# Side-chain swaps in a minibinder against an Aspergillus DJ-1/PfpI protein

The target is a DJ-1/PfpI domain-containing protein from Aspergillus.

Target sequence: MSATEISHCQLRIGVLMVGVNQLLDIAPVDLLGMLSKDYLSLAGLPTSIQDHGLNVEIQYISDTGGFHGTTAGAALRVTHLLESPHCAPGKLDILLLPGSDTFTPTENVLKFVQGHSAGQGTTILAICTGTFTGAHAGIFDGKIATGPRAFYKELRQQFPLVKWVDRRWASDGNVWRSAFLD

Starting binder sequence: MTEKQKLFRKAGDLFAEIVQYFQDNPDEPKSKAYKGILEMLAFLLAVLFQFDPNVTVEYDPKENRITVRRHN

The two are predicted to dock like this:
């Protein structure tokens, strides 16, 4: 490819914010952000790497607008509501489920997660206690999944249809779970 | 390969290049900052390469090192 060709592949990432989110569990979106040309330039990586940069769109999605609280005193600006057509099934490539203080999300949150899981176009990443959001939505039912070790007894008890395994991460179809930040 | 699968492979290739740069330049300040999160980087690489069965992503916790292997 010539040096004048520009990649216009758009990677579309949603972060689902519920309750008071664990700020550290959102970090994977910052790492995926390194795929963008602007981020690569800001980070000062070599031009040969910057030339491969992608368009990356990151949405911070909640059931309410304004700012969404996280641990450690930070609040994140909500960019899209759950009902926005811009984050409907088919409009995201990756949906991150970070952990929070909410173990039983609202019905609207669960429907949002269910819709993305059923669409097969969205890769869903559950981090730490974000596993409860996914499990309540039923997206792990009948599938291999892992969860935070501190909650294994609770997860097995509440979600017996899930094949819980003790791994650092696990995947089954379009659903991925990481124990990294447990 | 679908358009989504091509996008993920392209993203995976780029991310692997970034990770390799960090591992090859351990004394740079940015490389030091990411050293503590290499397992999360390995996880994200595995996600991005999910549609390419010829790629294996390994994280060695003893060496704190990521290896991306391409087979066939």
């Amino acid at each position: 490819m010539s040096a004048t060709e520009i990649s216009h592949c758009q990677l579309r990432i949603g972060v689902l914010m519920v309750g008071v989110n664990q700020l550290l569990d959102i970090a994977p979106v910052d790492l995926l952000g390194m795929l963008s040309k602007d981020y690569l330039s800001l980070a000062g990586l070599p031009t040969s790497i910057q030339d491969h940069g992608l368009n990356v769109e990151i949405q911070y999605i909640s059931d309410t607008g304004g700012f969404h609280g996280t641990t450690a005193g930070a609040a994140l600006r909500v960019t899209h509501l759950l009902e926005s057509p811009h984050c409907a099934p088919g409009k995201l490539d990756i949906l991150l489920l970070p952990g929070s203080d909410t173990f039983t999300p609202t019905e609207n949150v669960l429907k949002f997660v269910q819709g993305h899981s059923a669409g097969q176009g969205t890769t869903i990443l559950a981090i730490c206690t974000g596993t409860f959001t996914g499990a309540h939505a039923g997206i792990f039912d009948g599938k291999i999944a892992t969860g935070p070790r501190a909650f294994y007894k609770e997860l097995r008890q509440q979600f017996p249809l899930v094949k819980w395994v003790d791994r650092r991460w696990a995947s089954d179809g379009n659903v991925w779970r990481s124990a990294f930040l447990d | 390969m679908t358009e989504k699968q091509k996008l993920f492979r392209k993203a995976g290739d780029l991310f692997a290049e970034i990770v390799q740069y960090f591992q090859d330049n351990p004394d740079e300040p940015k490389s030091k900052a990411y050293k503590g999160i290499l397992e999360m980087l390995a996880f994200l690489l595995a996600v991005l390469f999910q549609f390419d069965p010829n790629v294996t992503v390994e994280y060695d916790p003893k060496e704190n090192r990521i290896t991306v292997r391409r087979h066939n």

All structures and all effects of sequence changes described here are computed predictions, not measurements.

## 1. K4R + A46N

Swapping K4R in the binder's first helix and A46N in its third leaves predicted affinity about the same. K4 hydrogen-bonds to the backbone of target G121. Arginine keeps that bond, adds others to target T123 and the D93 backbone, and forms a salt bridge with D93. N46 lies against target W169 and W176, as alanine does.

Meanwhile, binder F8 loses target T123 and binder A42 loses target W169, which may offset the new polar contacts. The starting design remains the running best.

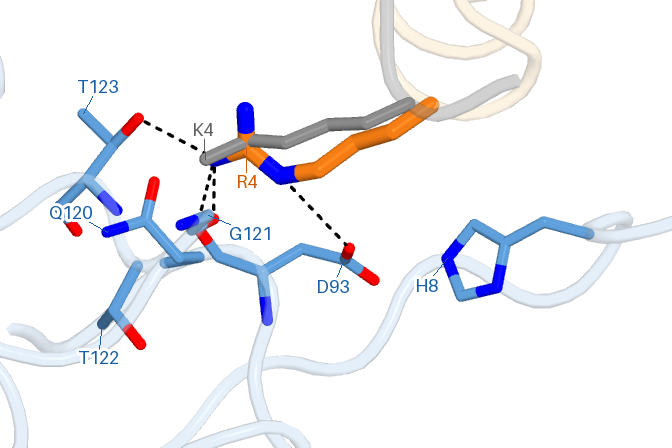
K4R near target D93, G121 and T123, with the old side chain gray, the new one orange and target residues blue. Throughout, dashed lines are the polar contacts of just the one model drawn; the description keeps to bonds found in a majority of the models.

## 2. A42I

A42I, in the third helix, makes no appreciable difference to predicted affinity and is not kept. Alanine already touches target W169, and the larger isoleucine finds no further partner. Elsewhere, binder F15 loses contact with target M34, and binder Y34 loses its hydrogen bond to target Y39.

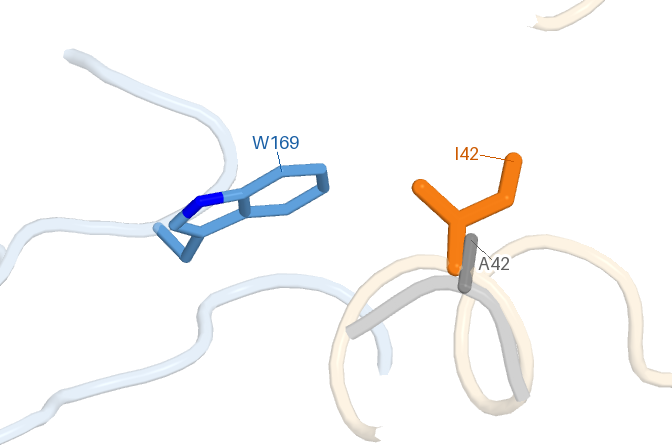
A42I beside target W169.

## 3. F8G + A42M

F8G in the first helix, with A42M in the third, brings a predicted loss, and both are dropped. The F8 ring rests against target D93, I94 and T123, whereas glycine makes no lasting contact. M42 meets only target W169, as alanine does, and the bond from binder Y34 to target Y39 disappears.

Removing the ring is the likelier cause, since glycine gives up buried surface and also tends to destabilize helices. The paired swaps, however, cannot be judged separately.

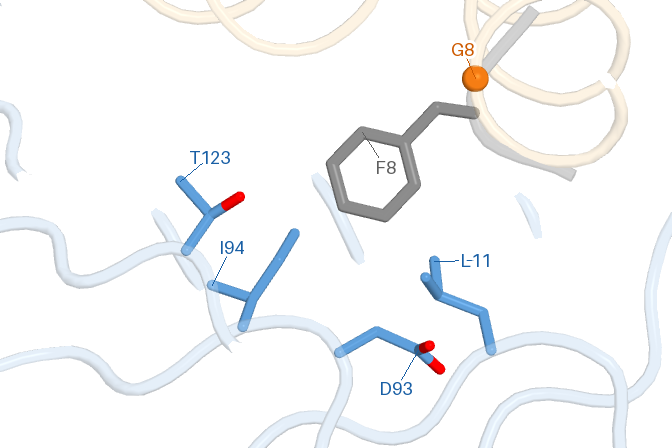
F8G with target L11, D93, I94 and T123.

## 4. A42V

Predicted affinity is lower with A42V alone, so the third helix keeps its alanine. A42 touches target W169, but the valine variant cannot be placed reliably on the target, leaving its contacts unknown. Valine's β-branched shape suits helices poorly, yet isoleucine shares that feature and is tolerated here. The loss has no clear structural explanation.

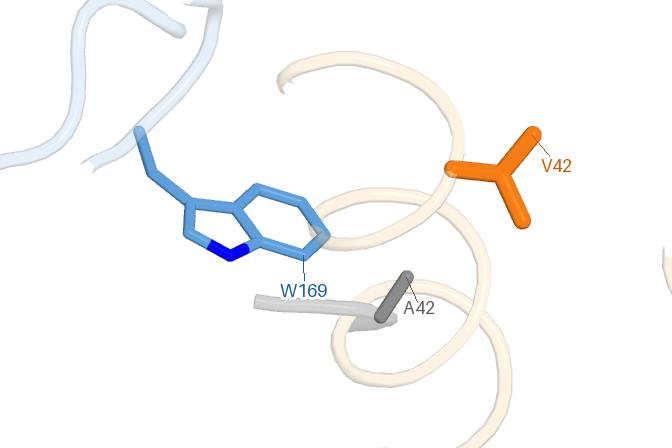
A42V beside target W169, with the variant laid onto the earlier design's pose.

## 5. F15V

The first-helix swap F15V yields a predicted gain and becomes the running best. Phenylalanine spans L31, M34 and L35 on a target helix, while valine reaches only L35. Binder Q50 gains a hydrogen bond to target W176. Binder F22 loses target M34, and binder Y34 loses both target L31 and its bond to target Y39.

A smaller side chain thus fares better despite touching less. One possibility is that the rigid ring crowds this hydrophobic patch, and a compact aliphatic group lets the binder settle more comfortably.

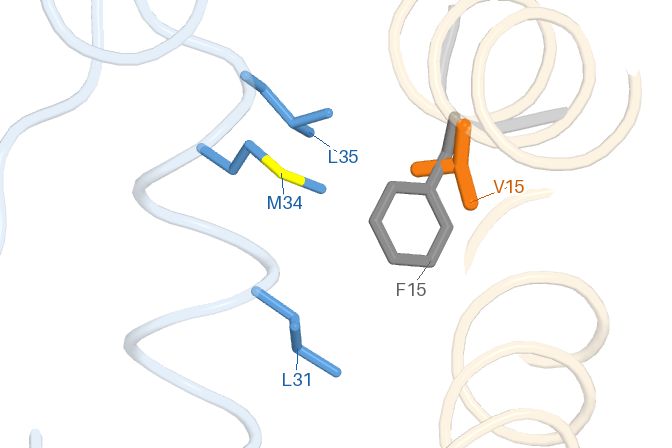
F15V facing target L31, M34 and L35.

## 6. L14Q + L44S

Combining L14Q in the first helix with L44S in the third causes a large predicted loss. L14 lies against target L35 and H52. Glutamine gives up L35, touches H52 and L54, and hydrogen-bonds to the target backbone at H52 and G53. L44 covers target P28 and L31, whereas serine only grazes P28 and L32. Binder E17 also loses target I49 and its bond to H52.

Both swaps put polar groups where leucines meet nonpolar surface, and the new hydrogen bonds apparently cannot repay the lost burial. Either swap could dominate, and neither is kept.

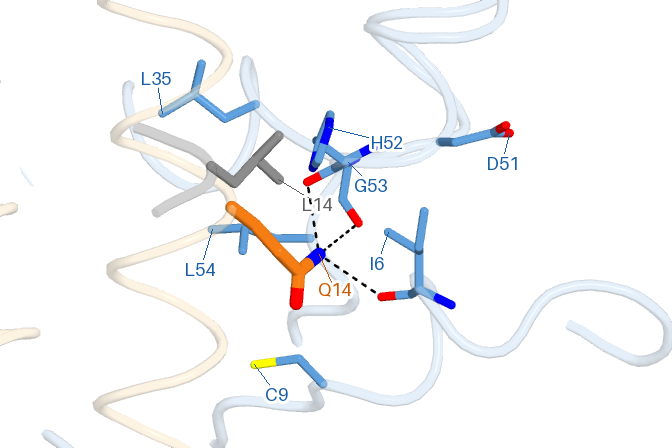
L14Q among target L35, H52, G53 and L54.

## 7. K4R + L7R

With K4R + L7R, both in the first helix, predicted affinity is essentially unchanged. R4 again adds a salt bridge to target D93 and hydrogen bonds around it. R7 exchanges leucine's contacts with target C9 and L11 for a backbone hydrogen bond to target Q10 and its own salt bridge to D93.

R7 also comes close to the positive charge of target R12. That repulsion, with the cost of stripping water from charged groups, may cancel the new attractions. The F15V design stays the running best.

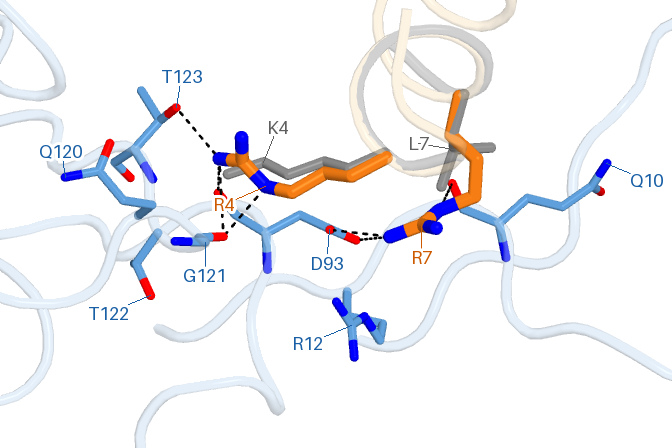
K4R + L7R near target Q10, R12, D93 and G121.

## 8. F43Y

F43Y, in the third helix, gives neither a predicted gain nor a loss and is set aside. Phenylalanine sits on target strand residues L125, W169, W176, R177 and S178. Tyrosine retains the tryptophans and S178, leaves L125 and R177, and reaches target F180. Its hydroxyl finds no hydrogen-bond partner on the target, suggesting that the ring common to both residues does the work.

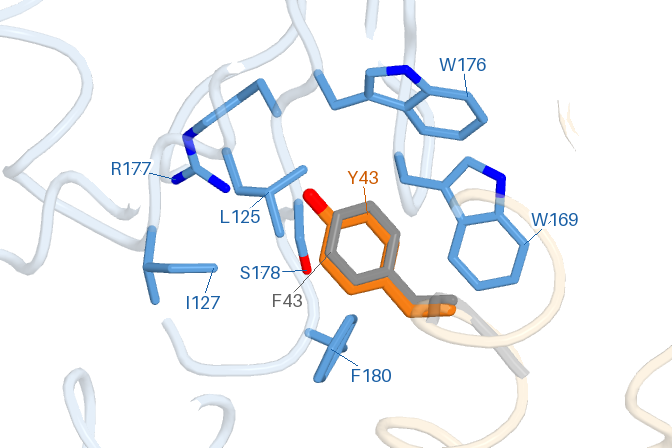
F43Y with target L125, W169, W176, S178 and F180.

## 9. I37Y

Predicted affinity is higher after I37Y, in the loop before the third helix, and the swap joins F15V in the running best. Isoleucine rests against target L31, but tyrosine only brushes it.

The added contacts lie elsewhere: binder F8 with target L11, binder K30 with target G44, and binder Y34 with target L31. Binder F22 and F43 lose target L45 and R177, respectively. Tyrosine's own contacts do not explain the gain, which may come from a change in how the loop seats the neighboring helices.

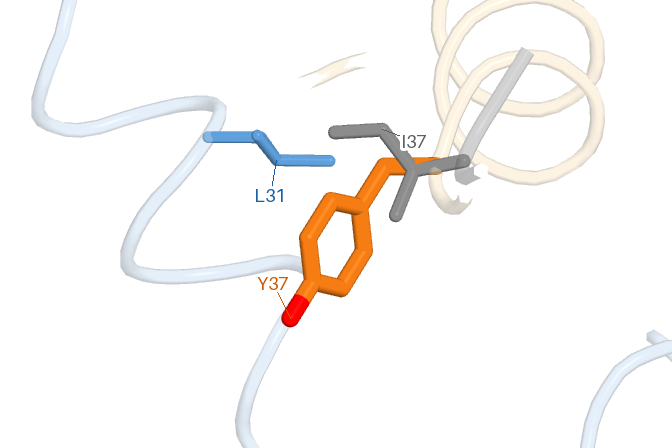
I37Y beside target L31.

## 10. V15L + I66V

V15L in the first helix and I66V in the second strand together produce a predicted gain, and both are carried forward. Leucine touches target L35, as valine does, and position 66 has no persistent target contact before or after. Binder F22 regains target M34, and binder Y34 recovers its hydrogen bond to target Y39, although binder F8 loses target L11.

Leucine favors helices more than valine and is less bulky than phenylalanine, so it may be a useful compromise. An effect of I66V through the binder's fold is also possible.

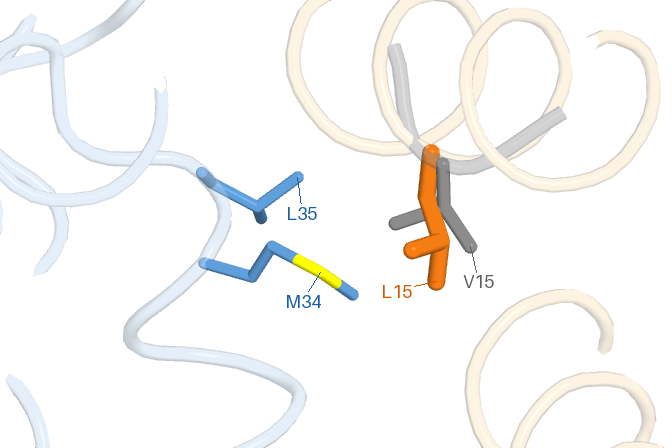
V15L facing target M34 and L35.

## 11. A46V

The third-helix swap A46V leaves predicted affinity level with the running best. Alanine touches target W176, and valine extends to W169 as well, while binder K10 picks up target C9. Covering more of the tryptophan pair seems to offer little, and alanine stays.

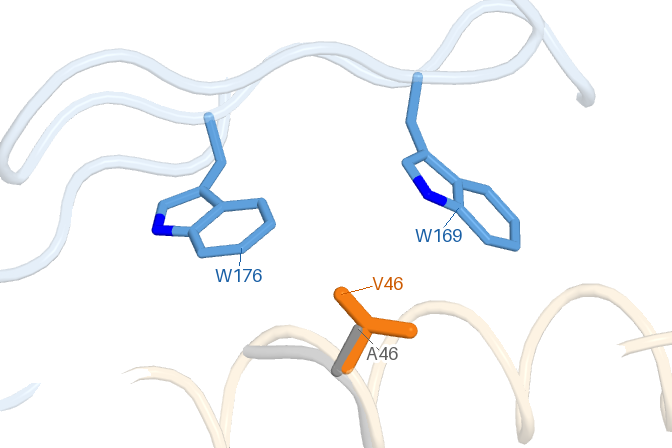
A46V against target W169 and W176.

## 12. E17R

Reversing a first-helix charge with E17R has little effect on predicted affinity. Glutamate touches target I49 and hydrogen-bonds to target H52, while arginine simply lies against H52. Binder L14 gains contact with target L40. The glutamate's bond appears dispensable, perhaps because water can satisfy the histidine equally well. The swap is not adopted.

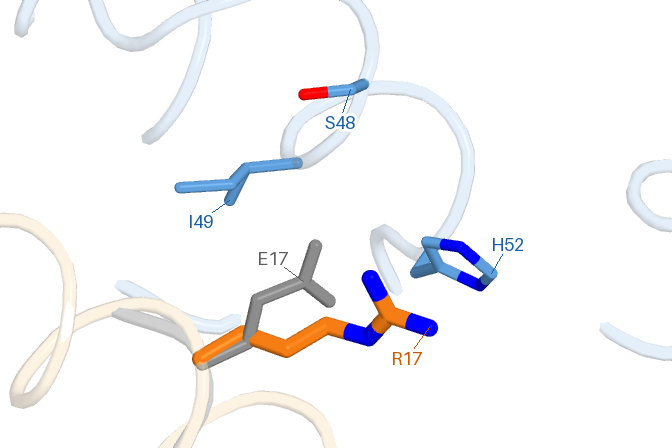
E17R near target S48, I49 and H52.

## 13. M40D + A46G

Predicted affinity holds steady with M40D + A46G, both in the third helix. Methionine lies across target A27, P28, L31 and F180. Aspartate retains only F180 from that set but forms a salt bridge with target R168. G46 keeps just a trace of alanine's contact with target W176, and binder L44 loses target P28.

The charge pair may compensate for lost packing, or the methionine may contribute less than its contacts suggest. The running best is unchanged.

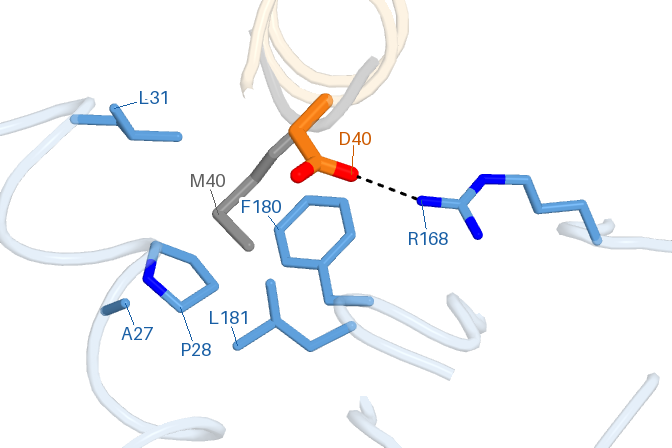
M40D among target A27, P28, L31, R168 and F180.

## 14. A46R

A46R, in the third helix, brings no clear predicted gain or loss and is not kept. Arginine touches target W169 in addition to alanine's partner, W176. Binder Y37 gains target L31 and F180, while other contacts lapse, including the bond from binder K4 to target T123.

Arginine often stacks favorably on tryptophan, but no net benefit appears here. With asparagine, valine and glycine also present in neutral designs, position 46 looks permissive.

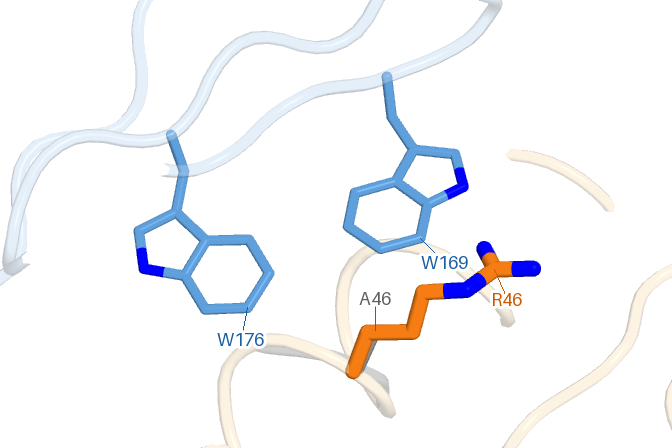
A46R against target W169 and W176.

## 15. K4R + E17K

The first-helix pair K4R + E17K matches the running best in predicted affinity and does not replace it. K4 here already bonds to target G121 and T123, and arginine adds a salt bridge and a backbone hydrogen bond with target D93. K17 touches target H52 but lacks glutamate's bond to it and its contact with target I49.

The swaps could offset each other, but the earlier results at both positions suggest that each matters little.

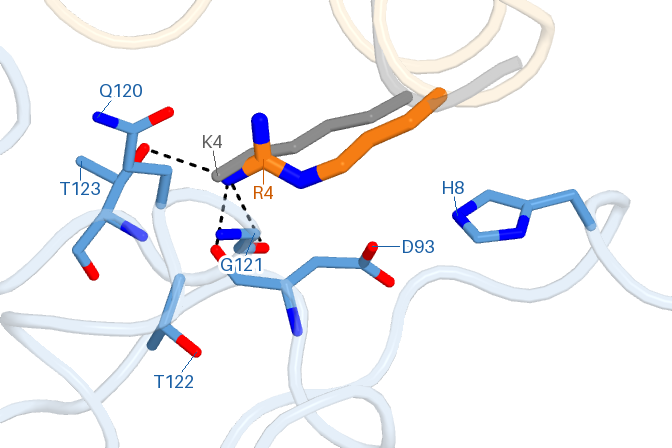
K4R near target D93, G121 and T123.

## 16. M40F

Little changes in predicted affinity when M40F places a ring in the third helix. Phenylalanine keeps methionine's contacts with target P28, L31 and F180 and trades A27 for S178. Binder F43 loses target F180 and binder L44 loses target P28, so the ring may merely take over surface that its neighbors otherwise cover. Methionine is retained.

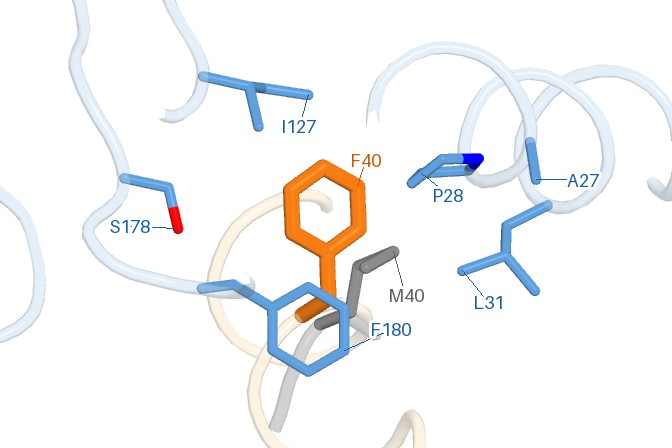
M40F among target A27, P28, L31, S178 and F180.

## 17. M40D + L41M

The adjacent third-helix swaps M40D + L41M leave predicted affinity about where it is, and neither is kept. D40 touches only target F180, giving up A27, P28 and L31, while M41 preserves leucine's contact with target L31. Binder F22 and K30 gain target L45.

Aspartate makes no salt bridge to target R168 this time, yet there is still no predicted loss. This favors the view that position 40 is tolerant in itself.

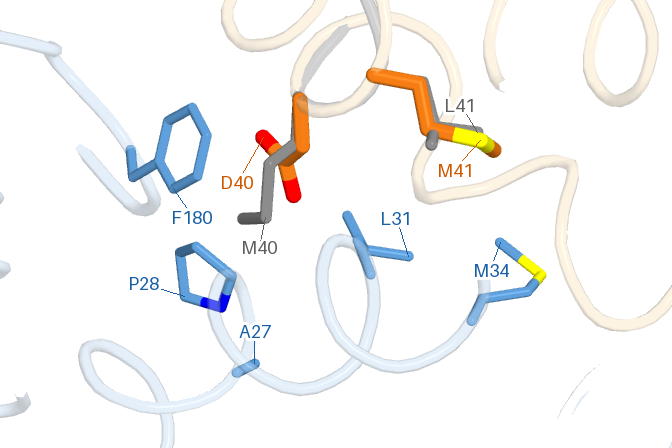
M40D + L41M with target P28, L31, M34 and F180.

## The final design

The best design overall is design 10, which differs from the start by F15L + I37Y + I66V. Its predicted affinity is far higher than the starting binder's, and its interface is modelled with confidence.

Final binder sequence: MTEKQKLFRKAGDLLAEIVQYFQDNPDEPKSKAYKGYLEMLAFLLAVLFQFDPNVTVEYDPKENRVTVRRHN

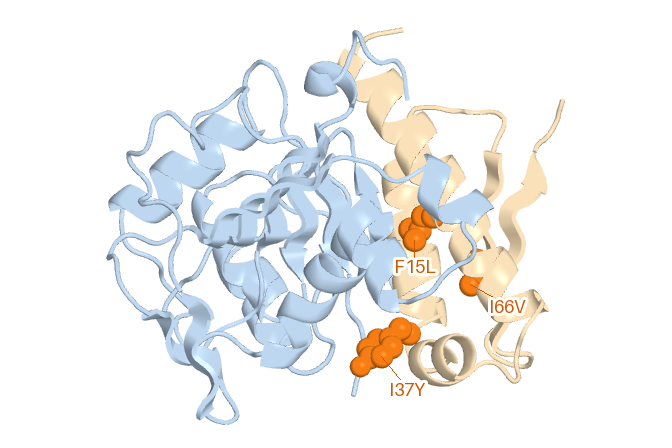
The final complex, with the target pale blue, the binder pale orange and side chains that differ from the start as orange spheres.

## What this target wants from a binder

The predictions favor well-fitted nonpolar side chains along the target's helical surface at P28, L31, L32 and L35. Leucines at binder positions 14, 15 and 44 suit it. At position 15, an aliphatic residue is preferred to phenylalanine. Tyrosine is favored over isoleucine at loop position 37, apparently for indirect reasons, while the separate value of V66 is unknown.

Aromatic binder residues cover the surrounding surface. F8 lies by target I94 and T123, and position 43 presents phenylalanine or tyrosine to target W169 and W176. Binder I18, Y21, F22, Y34 and V47 also form part of the modelled interface, though no swap tests them.

Binder positions 4, 17, 40 and 46 accept other side chains, but designs that add salt bridges or bulk there show no predicted gain. The changes to avoid are valine at 42, glycine at 8 combined with methionine at 42 and, above all, polar replacements for L14 and L44 together.